# A nanobody against a PepSY-like protein

The starting design is a 113-residue nanobody directed at the beta-lactamase-inhibitor-like PepSY-like domain-containing protein of *Flavobacterium aquatile*. All structures here are computed, and binding effects are predicted from them rather than measured.

Target sequence: MKRIYKIIVVLLLVVNNLNSQNKNSFSKEEKLHFEPQINLLLDAFKTKKVAKLNKTLAIGYTIKGLPKGIEALALPQIIQQMPSFNKYEVKSLKFEKENYRIFLVFILKEQKINSDLLIDRQGKIKELNLLENLKMDVK

Starting design: QVQLQESGGGLVQPGGSLRLSCAASGTVSSNDIMGWYRQAPGKERELVASILTRRISVYAESVEGRFTISRDNVKNTLYLQMNSLKPEDTAMYYCRDDDSGSWGQGTQVTVSS

Numbering is sequential along each chain, not by an antibody scheme. The binder sits mainly on its CDR2, which lies along a target helix. Binder S57 and Y59 make backbone hydrogen bonds to target Q81 and Q77, while binder I56 rests against target I78 and Q81, and binder V58 against target A74 and Q77. Binder L52 reaches target L66, I78 and L131.

Around this center, binder L47 and D98 meet I70 and P67 in a target loop. Toward the target's C-terminus, binder T53 touches L134, binder N31 and I33 touch K135, and binder R54 touches V138.

## Trial 1: S30I and S57F

Incorporating S30I and S57F is predicted to reduce affinity relative to the starting design, which remains the reference. Binder S30 has no lasting contact, whereas S57 bonds through its backbone to target Q81. The variant cannot be placed reliably. A phenyl ring might crowd the helix, but neither edit can be singled out.

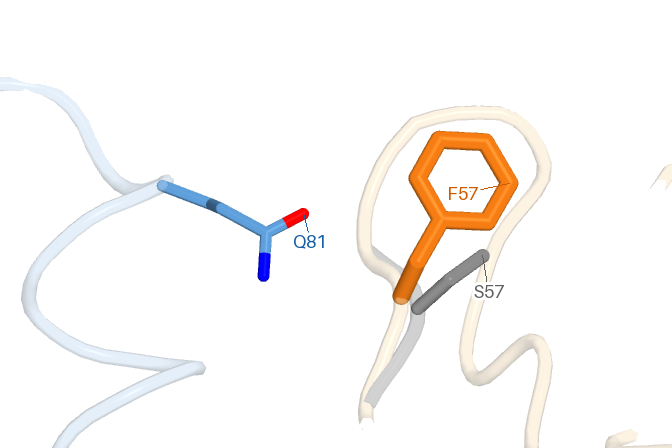
Binder edit S57F beside target Q81, with the old side chain gray, the new one orange and the target blue. Here and below, any dashes link polar atoms that lie close in one sampled model; some don't hold up in repeat predictions, and the text doesn't count them.

## Trial 2: R55S and Y59L

Variant R55S/Y59L is predicted to be affinity-preserving, and the reference is unchanged. Binder position 55 grazes target Q81 with either side chain, and binder V58 gains a contact with target L73. Leucine 59 keeps the hydrogen bond to target Q77, plausibly because a backbone bond does not require the tyrosine ring.

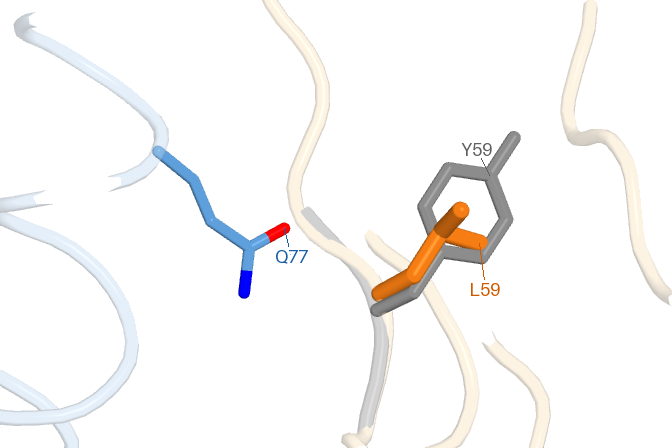
Binder edit Y59L beside target Q77.

## Trial 3: I56L and Y59I

I56L and Y59I in the binder weaken predicted binding and are dropped. In the reference, I56 covers target I78 and Q81, and Y59 bonds to target Q77; the variant has no dependable pose. Both new residues are hydrophobic, so shape may matter along this helix, though the two effects cannot be separated.

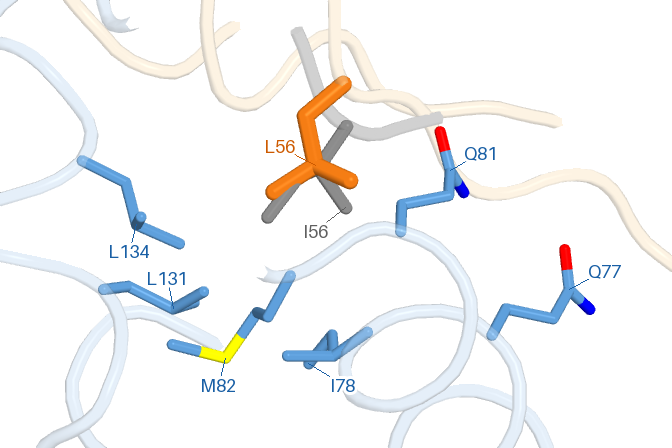
Binder edit I56L among target Q77, I78, Q81, M82, L131 and L134.

## Trial 4: T53L and D98R

Incorporating T53L and D98R is expected to lower affinity, so the reference stands. Binder T53 lies against target L134, and binder D98 against target P67, but the variant's placement is uncertain. Both edits add bulk and one reverses a charge, either of which could disturb the fit to these loops.

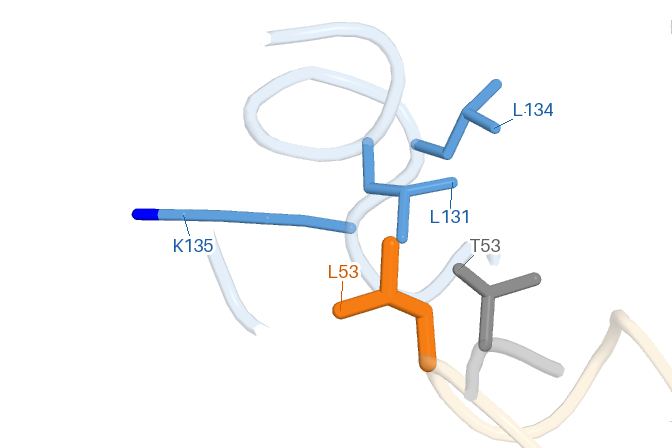
Binder edit T53L near target L131, L134 and K135.

## Trial 5: S30T and I56N

Variant S30T/I56N is modelled as affinity-lowering and is set aside. It settles into no clear pose. Since binder S30 makes no regular contact, the likelier cause is a polar amide replacing I56 beside the nonpolar target I78. That remains an inference, as the edits come together.

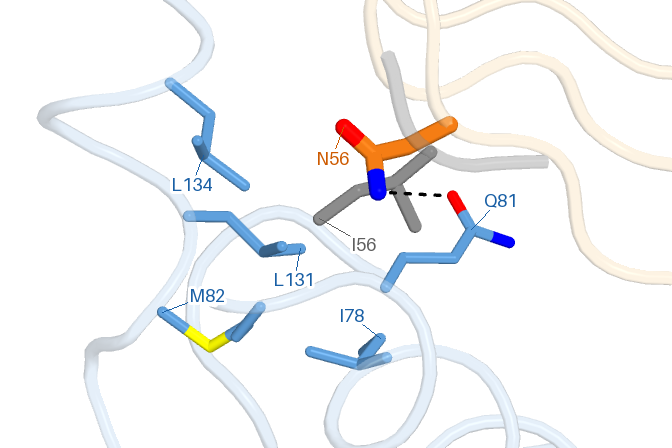
Binder edit I56N among target I78, Q81, M82, L131 and L134.

## Trial 6: T53Y and D99Q

T53Y and D99Q in the binder strengthen predicted binding, and both enter the reference. Position 53 trades target L134 for L131, which binder L52 no longer touches. In CDR3, D99 only brushes target K135, and Q99 has no consistent partner. An aromatic ring suits a leucine surface, but removing a negative charge may also contribute.

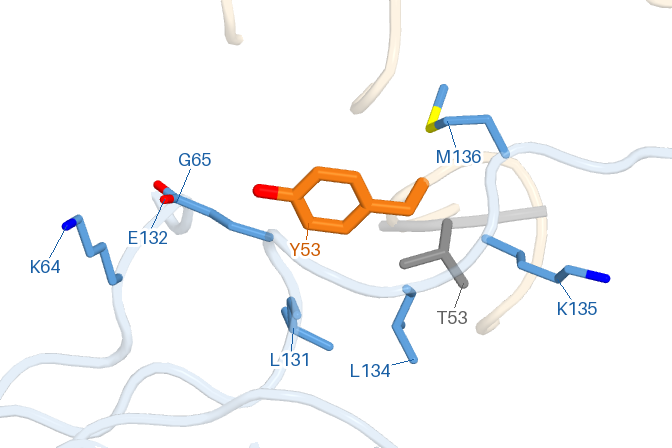
Binder edit T53Y near target G65, L131, E132, L134 and K135.

## Trial 7: Y53R and I56F

Incorporating Y53R and I56F is predicted to leave affinity about the same, and neither is kept. Arginine 53 retains the contact with target L131. Phenylalanine 56 keeps target I78 and Q81 and also reaches M82, L131 and L134. The broader contact brings no net gain, although one edit could be offsetting the other.

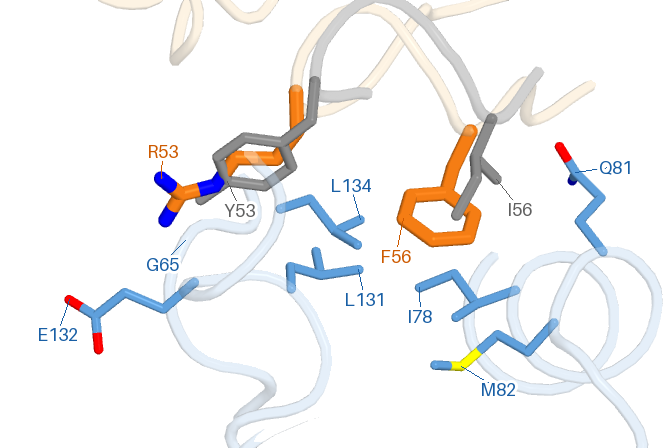
Binder edits Y53R and I56F among target I78, Q81, M82, L131 and L134.

## Trial 8: R55S

Variant R55S is computed to be affinity-lowering, so arginine stays. Binder R55 only skims target Q81, L134 and K135, yet the serine variant cannot be positioned with confidence. Such light contacts do not explain the loss. The same edit is tolerated alongside Y59L in trial 2, suggesting that its effect depends on the surrounding sequence.

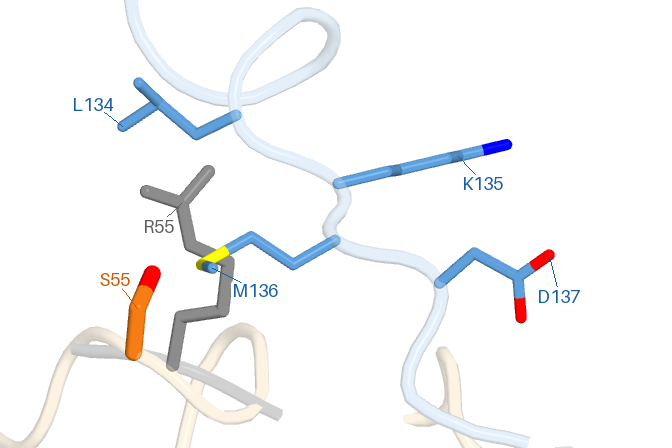
Binder edit R55S near target L134, K135, M136 and D137.

## Trial 9: L52F and Y53D

L52F and Y53D in the binder weaken modelled binding, and the reference holds. Beforehand, L52 touches target L66 and I78, and Y53 touches target L131; afterwards, no reliable pose emerges. A larger residue at 52 may not fit, or a carboxylate at 53 may be costly beside leucine.

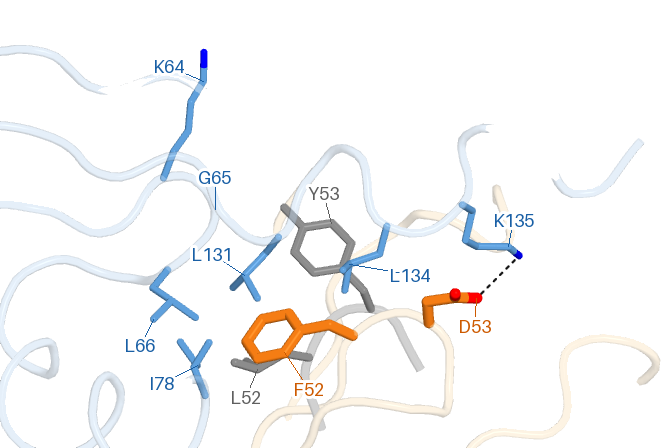
Binder edits L52F and Y53D among target L66, I78, L131 and L134.

## Trial 10: V58I

Incorporating V58I is predicted to boost affinity, and the variant becomes the reference. Both valine and isoleucine lie against L73, A74 and Q77 of the target helix. Because the edit stands alone, the gain belongs to it. The extra carbon probably fills this largely nonpolar patch more closely while preserving valine's beta-branching.

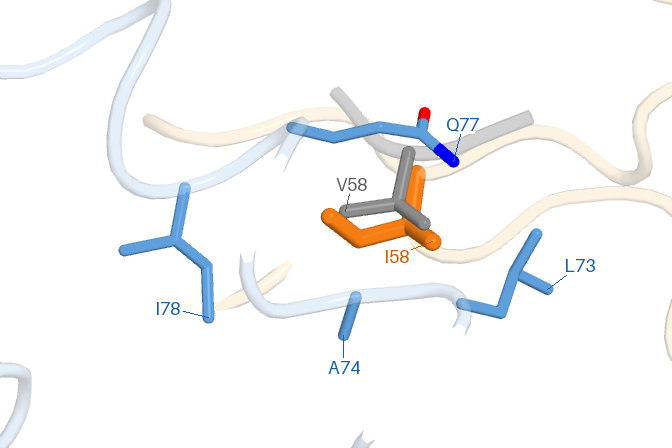
Binder edit V58I against target L73, A74, Q77 and I78.

## Trial 11: Y53S

Variant Y53S is modelled as affinity-preserving and is not adopted. In the current reference, Y53 contacts target L131, E132 and K135, whereas serine merely grazes L134. Meanwhile, binder I33 gains target G65, binder L52 regains target L131, and binder I58 loses target L73. The ring appears dispensable, perhaps because its neighbors compensate.

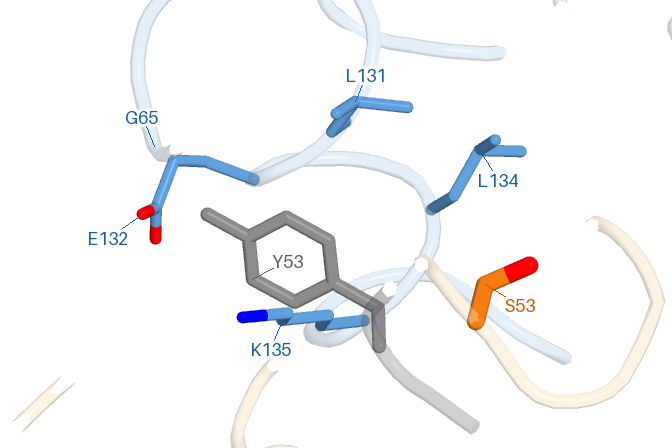
Binder edit Y53S near target G65, L131, E132, L134 and K135.

## Trial 12: L52S and Y53F

L52S and Y53F in the binder strengthen predicted binding, and both are carried forward. The pose shifts: position 52 moves from target L66 to L131, while F53 keeps none of the tyrosine's regular contacts. Binder I33 gains target G65 and L131, and framework residue Y37 gains target P67. Binder R55 releases target L134, and binder I58 releases target L73 and Q77.

A small side chain at 52 may let the nanobody settle differently against the loops, although this pair does not isolate it.

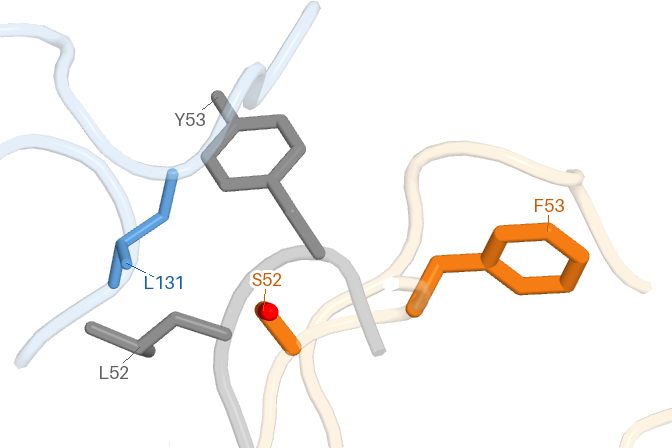
Binder edits L52S and Y53F near target L131, with the old binder laid onto the new pose.

## Trial 13: D32S and S52I

Incorporating D32S and S52I is predicted to reduce affinity sharply, and both are discarded. Position 32 in CDR1 has no stable contact either way. Isoleucine 52 meets target L66 instead of L131, and the binder moves. Its I33 exchanges target G65 and L131 for L66, and its Y37 leaves target P67. New contacts from binder N31 to target K135 and the M136 backbone do not make up the loss. Bulk at 52 is the likelier cause.

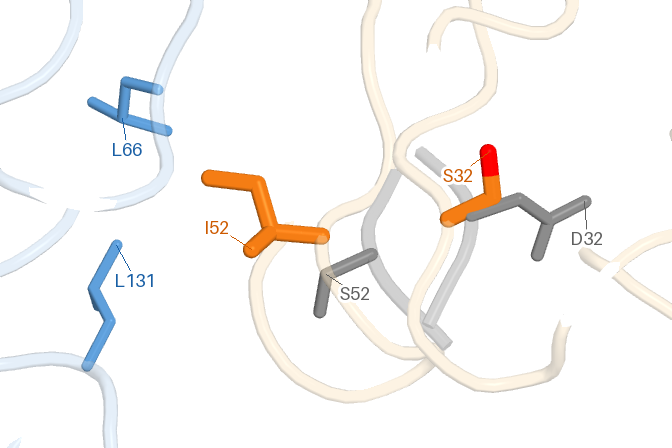
Binder edits S52I and D32S with target L66 and L131, the old binder laid onto the new pose.

## Trial 14: S52V and D98E

Variant S52V/D98E is computed to be strongly affinity-lowering, leaving the reference in place. Valine still touches target L131. Binder D98 rests on target G65 and hydrogen-bonds to N133, whereas the longer glutamate meets P67 instead. In the shifted pose, binder F53 gains target L131 and E132, but binder I33, Y37 and R54 lose their respective contacts with target L131, P67 and the K112 backbone. Either modest enlargement could be what displaces the binder.

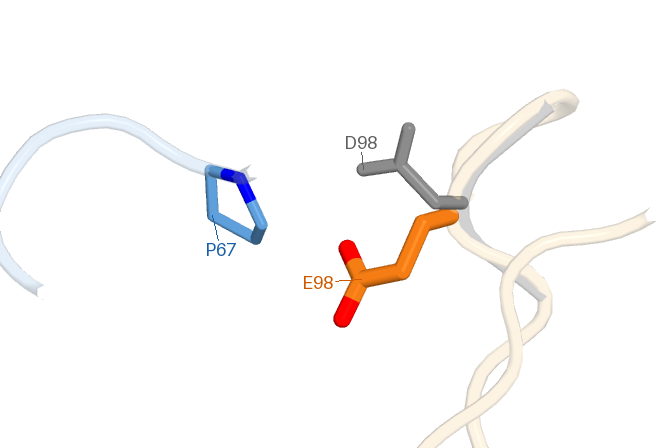
Binder edit D98E beside target P67, with the old binder laid onto the new pose.

## Trial 15: D32S and I33F

D32S and I33F in the binder weaken predicted binding and are not retained. Position 32 again lacks a regular partner. I33 fits against target G65, L131 and N133, while phenylalanine reaches L66, I78 and L131. As the pose changes, binder I58 and D98 gain target L73 and P67, but binder Y37, S52 and R54 lose target P67, L131 and the K112 backbone, respectively. The ring may be too large for the previous arrangement.

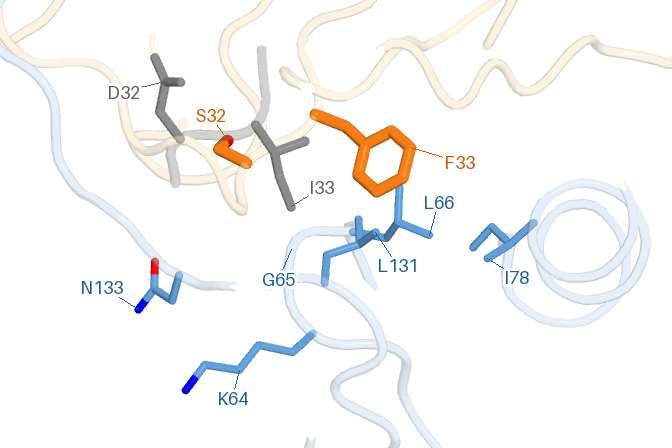
Binder edits I33F and D32S with target G65, L66, I78, L131 and N133.

## The final design and what the target favors

The best design comes from trial 12 and carries L52S, T53F, V58I and D99Q relative to the start. Its predicted binding is far better than that of the starting design, and its interface is modelled with moderate confidence.

Final design: QVQLQESGGGLVQPGGSLRLSCAASGTVSSNDIMGWYRQAPGKERELVASISFRRISIYAESVEGRFTISRDNVKNTLYLQMNSLKPEDTAMYYCRDDQSGSWGQGTQVTVSS

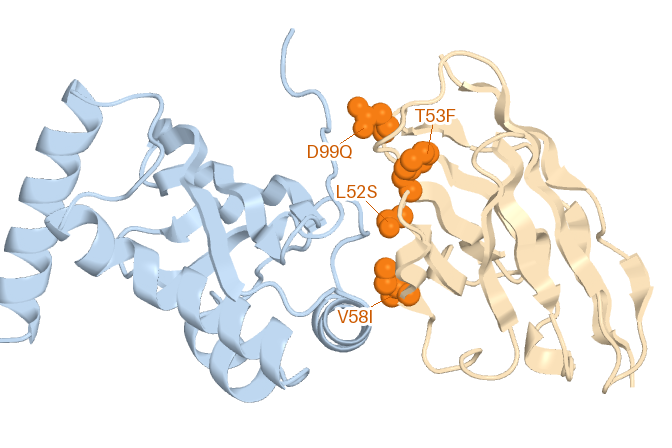
The final complex, with the target pale blue, the binder pale orange and side chains that differ from the start as orange spheres.

Along the target helix, the predictions favor hydrophobic side chains interleaved with backbone hydrogen bonds. Binder I56 covers target I78, Q81 and L131, and binder I58 covers target L66, A74 and I78. Binder S57 and Y59 bond to target Q81 and Q77. Isoleucine at 58 is the only improvement traced to a single edit.

Against the target loops, they favor compact residues: binder S52 on target L131, binder I33 on target G65, L131 and N133, and binder D98 bonded to target N133. Framework residues Y37 and L47 cover target P67. Binder R54 forms a salt bridge with target E132, touches I113 and bonds to the K112 backbone, while binder Q99 bonds to the target's L134 backbone. Binder position 53 accepts varied side chains.

The predictions caution most against enlarging binder S52, and also against a ring at 33 or 57, a longer side chain at 98, or asparagine at 56, although each warning rests on paired edits. They also favor keeping R55, whose replacement can be costly despite its slight contacts.